Nanobody design against the methionine sulfoxide reductase MsrA

The target is peptide methionine sulfoxide reductase MsrA from Betaproteobacteria: MVETTFLAGGCFWCLEAVFQRVRGVSRVQSGYMGGELAQPSYEKICSGRTGHAEVVCVHFDPAQVSFESLLEIFFAIHDPTTLNRQGHDIGSQYRSAVFAVGSQQLEQAQAFLQRLGQSGHYKDPIVTQLQLVTEAEFTGQAGITSKTFWPAEADHDNYFDRNPYQGYCMAVVRPKVEKAASLFADRLA

The starting binder is a nanobody: QVQLVESGGGLVQAGDSLTLSCAASGRTSSIFEMGWFRQHPGKEREFVASIVLRNDVTYYADSVKGRFTISRDDVKNMVYLQMNSLKPEDTAVYYCAAFVIRGRGYSGERNAYWGQGTQVTVSS

Here is the predicted structure of the unmutated complex.
Amino acid sequence: MVETTFLAGGCFWCLEAVFQRVRGVSRVQSGYMGGELAQPSYEKICSGRTGHAEVVCVHFDPAQVSFESLLEIFFAIHDPTTLNRQGHDIGSQYRSAVFAVGSQQLEQAQAFLQRLGQSGHYKDPIVTQLQLVTEAEFTGQAGITSKTFWPAEADHDNYFDRNPYQGYCMAVVRPKVEKAASLFADRLA
Amino acid sequence: QVQLVESGGGLVQAGDSLTLSCAASGRTSSIFEMGWFRQHPGKEREFVASIVLRNDVTYYADSVKGRFTISRDDVKNMVYLQMNSLKPEDTAVYYCAAFVIRGRGYSGERNAYWGQGTQVTVSS
């Protein structure tokens, strides 16, 4: 059975590249979530004024990869302590957030963040936002709200794989892919 | 949709400096990142330096860090590569590149545009 979750932690090219390589993940779709603007364009998102985060929608088989395992990877590849920023990418669109699909994912994420905050690994407080969403909400069946997921433009599909030598991809995306490969080799496809 | 013209190449001696320029025209509002690549004889193009236009963050290949500086003038749609302490190994054709992000309805088009190149030759 396939589950869905939404992860935001900086540029979605990074998250897409990492999570596409995880065993048990069948699909990764870049998009926008968390703001009120319907049908947002990348240009509008880049203003930082829409309330949307850049997210990836991750489809996974919980028999092959647990939600907790996805969170381990997620928190290893981004800085969850920088409010409305990821590295040099400044703006609320680059914020750390988890849109948990259903109460079980929310409870697991809450517990994970509690343990992570108590671990002593970070100099600054964890600022990751947690949001509960349902399928009816993220698909828009329950109406268009800030919990609705909007797919990104096709220009963004498989961006790292199509542009591995672009400067941003070599400097920002590739190190995260390499970090995931180093730390989680037994979980990659 | 985007045209790039390089200038500033030439023949110099090791240790000299050069500045390359790249003028962008056309639909420049869609450009996310501009940069420089170089191609040595018989080899594939390799990355040299780039600048992300939204926030002016720069990236450099290890072989040029500390010697080359990329900058831009957004009013003139110009990108510059200041090359200092040039070595014979820097001899190559230098290409300006632009990486574009378009909106919906542009799927299937390539996102990279290239200039014709400018020769830099560094004699020992």

The site on the target is largely helical, with aromatic residues (W13, Y42, Y159, Y168) alongside polar ones (D155, N163, Q166). All three of the binder's CDR loops reach it, as does its framework. Numbering runs sequentially along each chain and follows no antibody scheme.

All structures and binding effects here are computed, not measured. Each round edits the best design so far, called the reference, and is compared with it.

Round 1 combines Y59R in CDR2 with I101V and N111L in CDR3, and predicted affinity is far lower. In the reference, binder Y59 lies against target G167, Y168, A171 and V172, while binder N111 hydrogen bonds to target Y159 and N163. Losing the ring or the amide could matter, but the variant cannot be placed reliably and the edits are not separated.

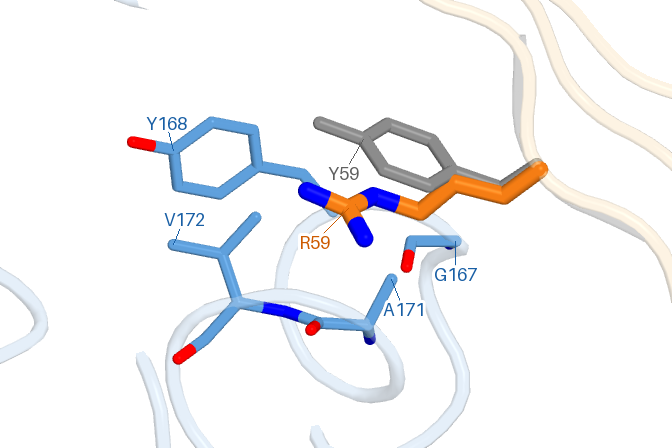
Y59R overlaid on the reference pose near target G167, Y168, A171 and V172, with the old side chain gray, the new orange and target residues blue. Each close-up shows one of several predicted models, with close polar atoms joined by dashes; the text counts only contacts that most of the models share.

Round 2 makes I101V, R104G and R110S in CDR3, giving higher predicted affinity. Binder V101 keeps isoleucine's nonpolar contact with target W13, Y42 and H156 but loses Y159. Neither arginine has a firm contact to give up. The credit cannot be divided, and all three edits enter the reference.

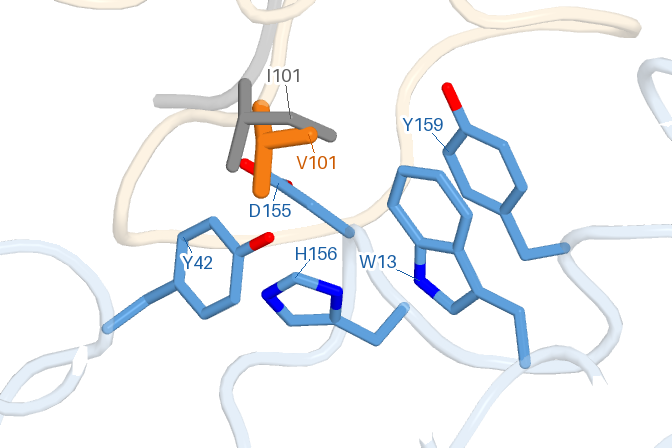
I101V among target W13, Y42, H156 and Y159.

Round 3 tries R54V in CDR2, and predicted affinity falls sharply. Binder R54 rests against target C46 and hydrogen bonds to Y94. No dependable pose emerges for valine, which probably lacks the reach and polar tip needed here.

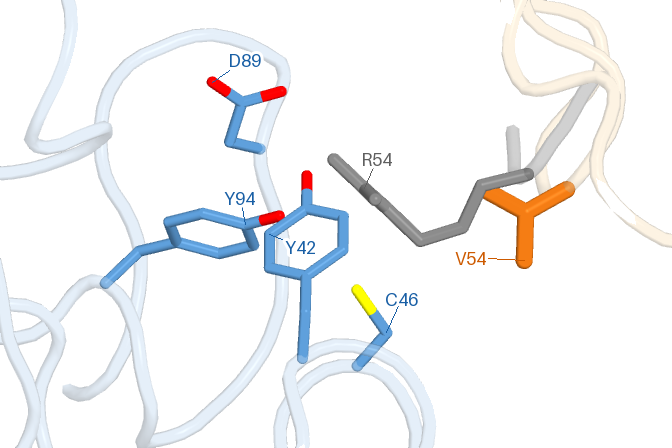
R54V near target C46, D89 and Y94.

In round 4, N111W in CDR3 makes predicted affinity much lower. Binder N111 fits against target Y159 and N163 and hydrogen bonds to R162 and N163. The variant's placement is uncertain, but a bulky indole seems unlikely to reproduce this compact polar network.

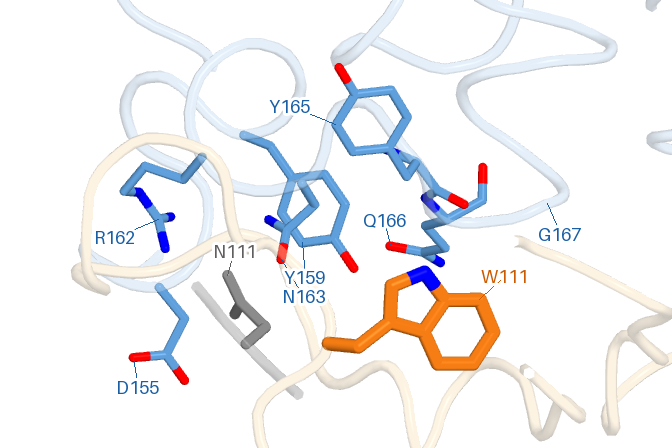
N111W overlaid on the reference pose near target Y159, R162 and N163.

Round 5 brings F32L, R54K and A112K, one in each CDR, and predicted affinity is lower. Binder L32 keeps target W13 but trades Y168 for Y42. Binder K54 keeps the hydrogen bond to target Y94 and exchanges C46 contact for a salt bridge with D89, while binder K112 adds hydrogen bonds to target N163 and the R162 backbone. Elsewhere, binder V101 gains target D155 but loses W13 and Y42, and binder N111 loses target Y159. The new polar bonds apparently do not repay the lost aromatic packing.

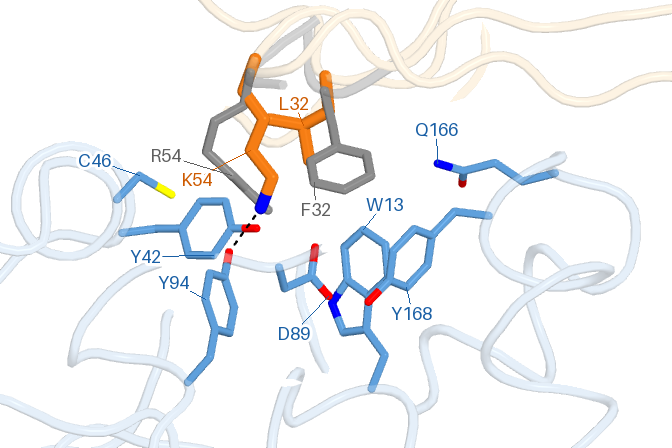
F32L and R54K with target W13, Y42, D89, Y94 and Y168.

Round 6 joins E33R, Y59A and G105N, with far lower predicted affinity. In CDR1, binder E33 hydrogen bonds to target Q166 and the backbone of G167 and Y168. Arginine replaces that acceptor with a donor, and alanine removes the binder's Y59 ring. Both are plausible causes, though there is no trustworthy pose to inspect.

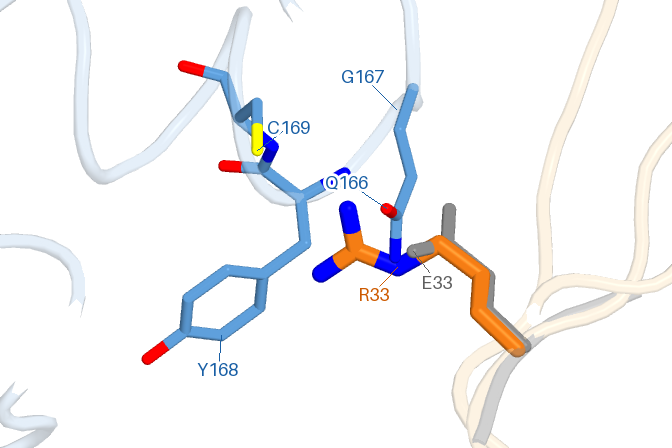
E33R overlaid on the reference pose near target Q166, G167 and Y168.

Round 7 makes R102G in CDR3, and predicted affinity rises. This position hydrogen bonds to target D155 through its backbone, so glycine keeps the bond, and binder V101 gains contact with target Y159. Shedding the long side chain may let the loop settle better. R102G is carried forward.

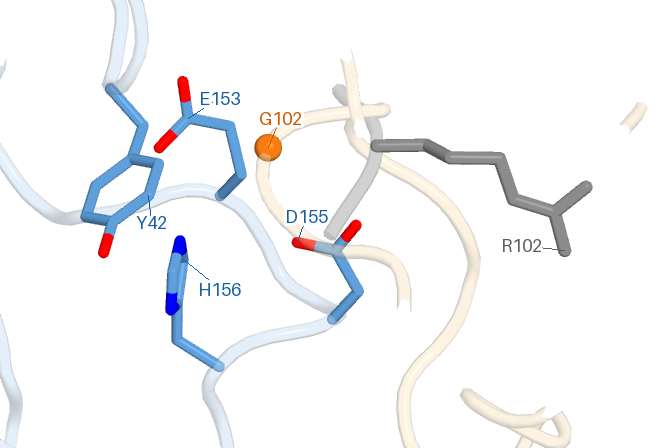
R102G near target Y42, E153, D155 and H156.

With S50W, R54Y and Y106W in round 8, predicted affinity drops steeply. Binder S50 and Y106 only graze target G167 and A154, respectively, whereas binder R54 now bonds to target D89 and Y94. Crowding or loss of the arginine could explain why no clear binding mode is found.

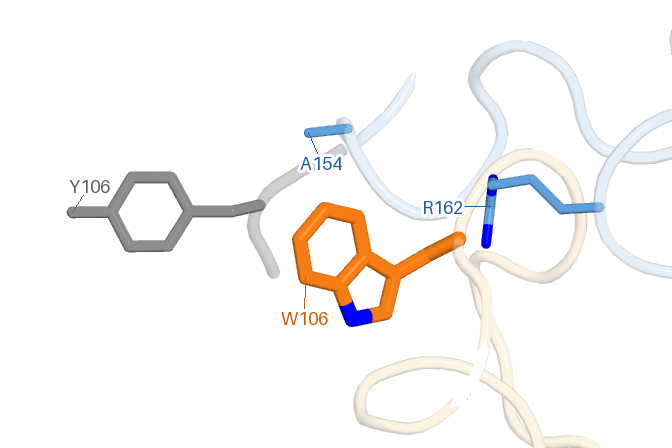
Y106W overlaid on the reference pose near target A154 and R162.

Round 9 tests S107E in CDR3, and predicted affinity is far lower. Binder S107 merely brushes target A154, and the variant has no reliable placement, so the contacts do not explain the loss.

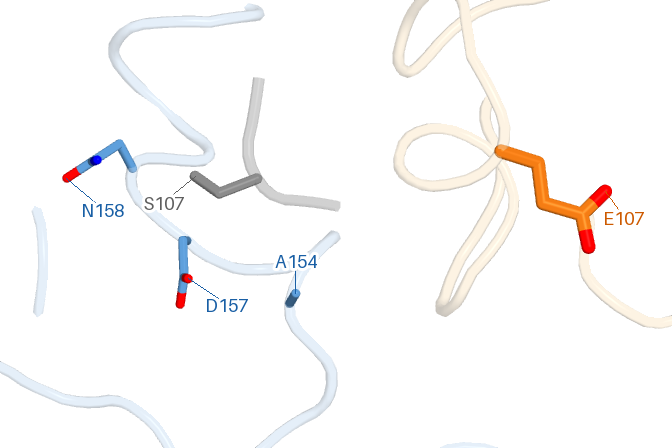
S107E overlaid on the reference pose near target A154, D157 and N158.

In round 10, G105E in CDR3 lowers predicted affinity greatly. Binder G105 shares a backbone-to-backbone hydrogen bond with target D155. The variant's pose is unresolved, but bringing two acidic side chains together may be unfavorable.

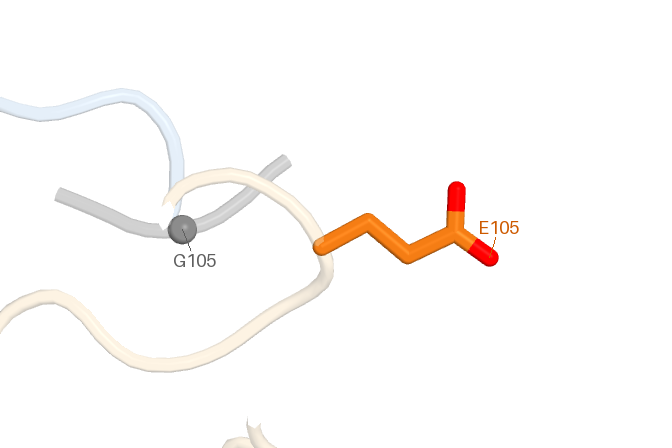
G105E overlaid on the reference pose, with no target residue close enough to draw.

Round 11 introduces L53R in CDR2, and predicted affinity is higher. Neither side chain holds a steady contact with the target. Binder E33 gains packing against target Y168, but the contacts offer no direct explanation. L53R joins the reference.

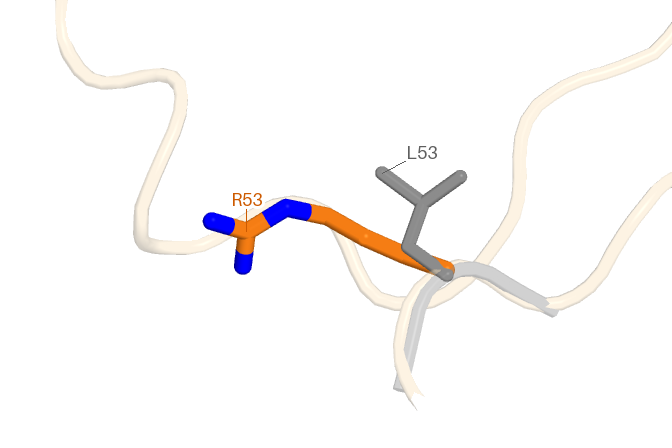
L53R, with no target residue close enough to draw.

Round 12 takes F32L alone, and predicted affinity is much lower. Binder F32 sits against target W13 and Y168, rings that probably suit an aromatic partner better than leucine. The variant cannot be positioned with confidence. The loss exceeds that of round 5, where the reference and accompanying edits differ.

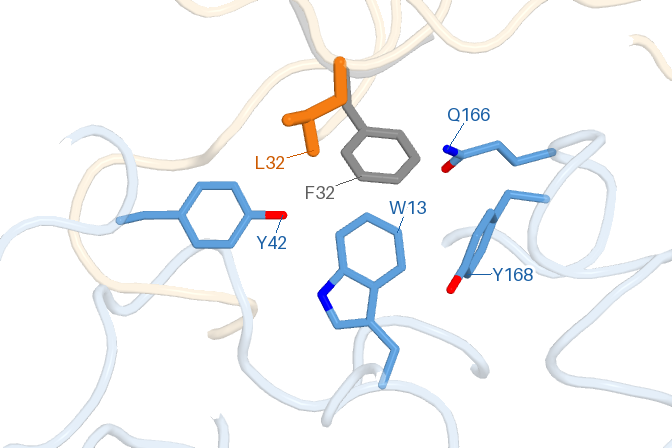
F32L overlaid on the reference pose near target W13, Y42 and Y168.

Round 13 combines E33T, G102R and G103D, leaving predicted affinity far lower. Threonine is probably too short for binder E33's hydrogen bonds, G102R undoes round 7, and G103D puts an acid beside target D155. No credible pose results, and any of the three may contribute.

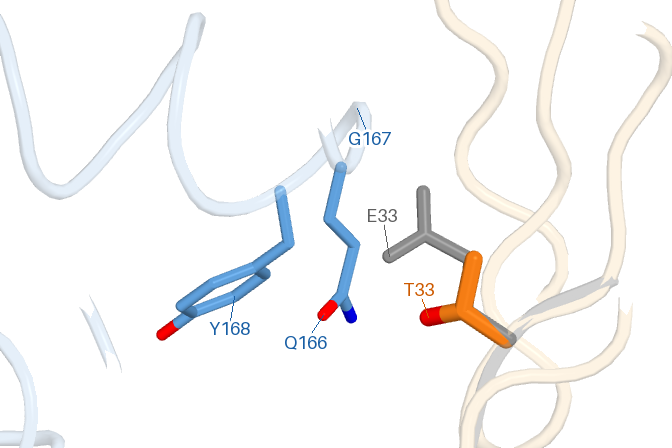
E33T overlaid on the reference pose near target Q166, G167 and Y168.

Round 14 tries G102K, and predicted affinity is lower. The backbone hydrogen bond to target D155 survives, so no lost contact accounts for this. Together with round 7, it suggests that long, positive side chains suit this position poorly despite the nearby acid.

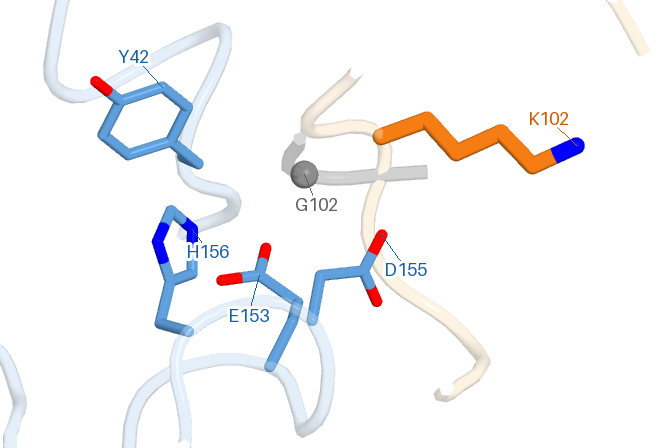
G102K near target Y42, E153, D155 and H156.

In round 15, G103H leaves predicted affinity about the same. Histidine retains the backbone hydrogen bond to target D155 and adds one from its side chain, perhaps offset by the cost of displacing water. The reference keeps glycine.

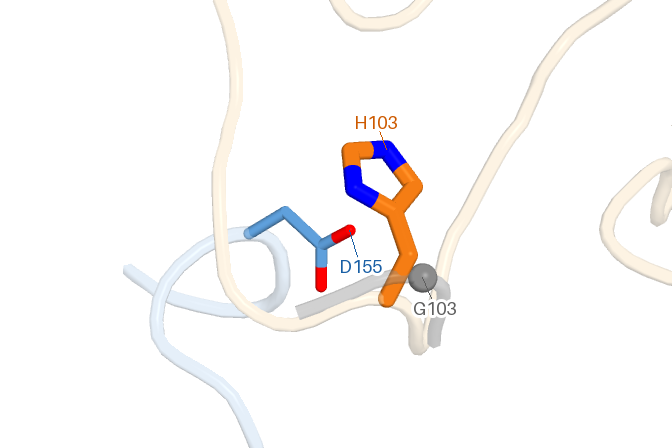
G103H beside target D155.

Round 16 makes G105S, with predicted affinity essentially unchanged. Binder G105 now only skims target D155; serine lightly meets both A154 and D155, and binder Y106 gains packing on that aspartate. Glycine is thus not essential here, though it stays in the reference.

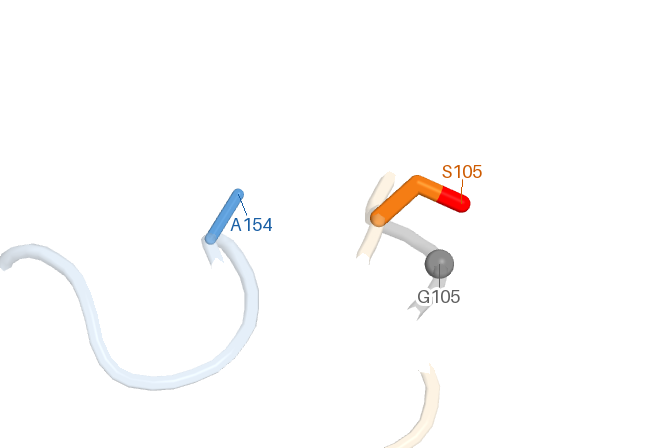
G105S beside target A154.

Round 17 groups S50L, V100I and G103A, and predicted affinity falls a long way. Binder S50 has marginal contact with target G167, as does binder V100 with target D155, and the variant's pose is uncertain. Since binder position 103 accepts histidine, added bulk at 50 or 100 is the likelier cause, though neither is tested alone.

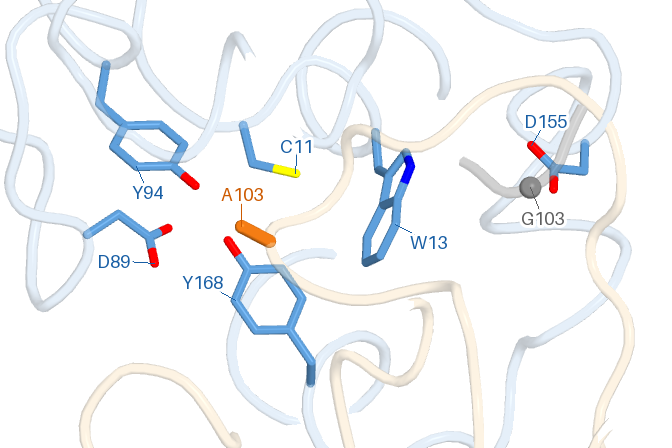
G103A overlaid on the reference pose, with target W13, D89, Y94, D155 and Y168.

Round 18 tests F99Y in CDR3, and predicted affinity holds about level. Tyrosine keeps the ring's contact with target Q166 and adds N163, while binder R54 loses its hydrogen bond to target Y94. These changes may cancel, and the edit is not kept.

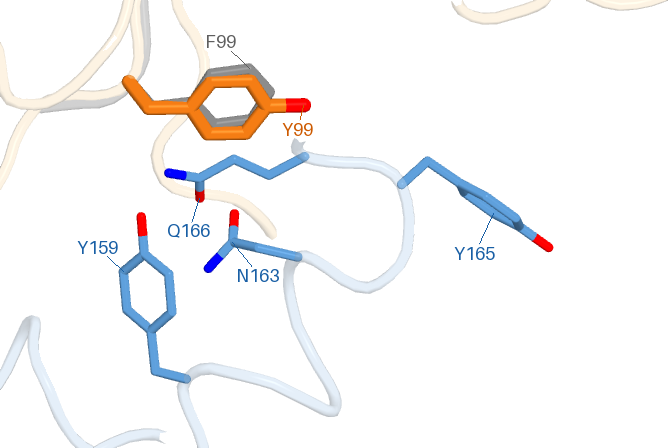
F99Y near target Y159, N163, Y165 and Q166.

The best design is the reference from round 11, carrying L53R, I101V, R102G, R104G and R110S, with far higher predicted affinity than the start: QVQLVESGGGLVQAGDSLTLSCAASGRTSSIFEMGWFRQHPGKEREFVASIVRRNDVTYYADSVKGRFTISRDDVKNMVYLQMNSLKPEDTAVYYCAAFVVGGGGYSGESNAYWGQGTQVTVSS

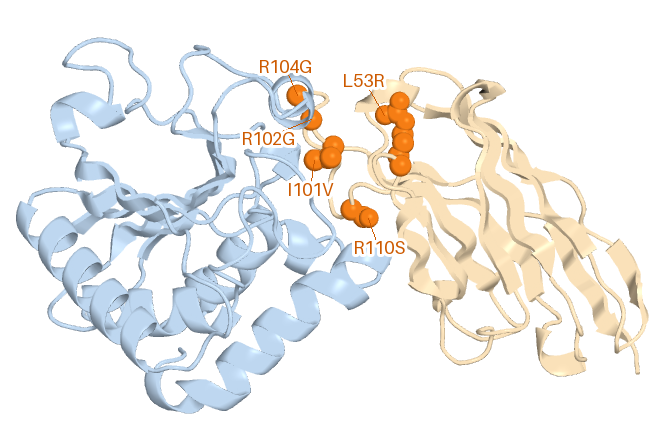
The final complex, with the target pale blue, the binder pale orange and side chains that differ from the start as orange spheres.

The predictions favor a binder that meets this target's rings with nonpolar side chains: an aromatic F32 against target W13 and Y168, and a compact V101 among target W13, Y42, H156 and Y159. Binder F47 and Y59 cover the surface around target G167, although neither is tested alone. Either phenylalanine or tyrosine serves at binder position 99.

They also favor keeping the polar anchors: a long donor, R54, toward target Y94; a small amide, N111, at target R162 and N163; and, judging only from combined edits, an acceptor, E33, at target Q166 to Y168. Target D155 is met largely by CDR3 backbone, with glycine preferred at binder position 102. Arginine is favored over leucine at binder position 53 without a steady contact.

For higher predicted affinity, avoid acids at binder positions 105 and 107, long positive side chains at 102, and probably bulk at 50. Extra hydrogen bonds alone are not expected to be enough, especially when existing packing is lost.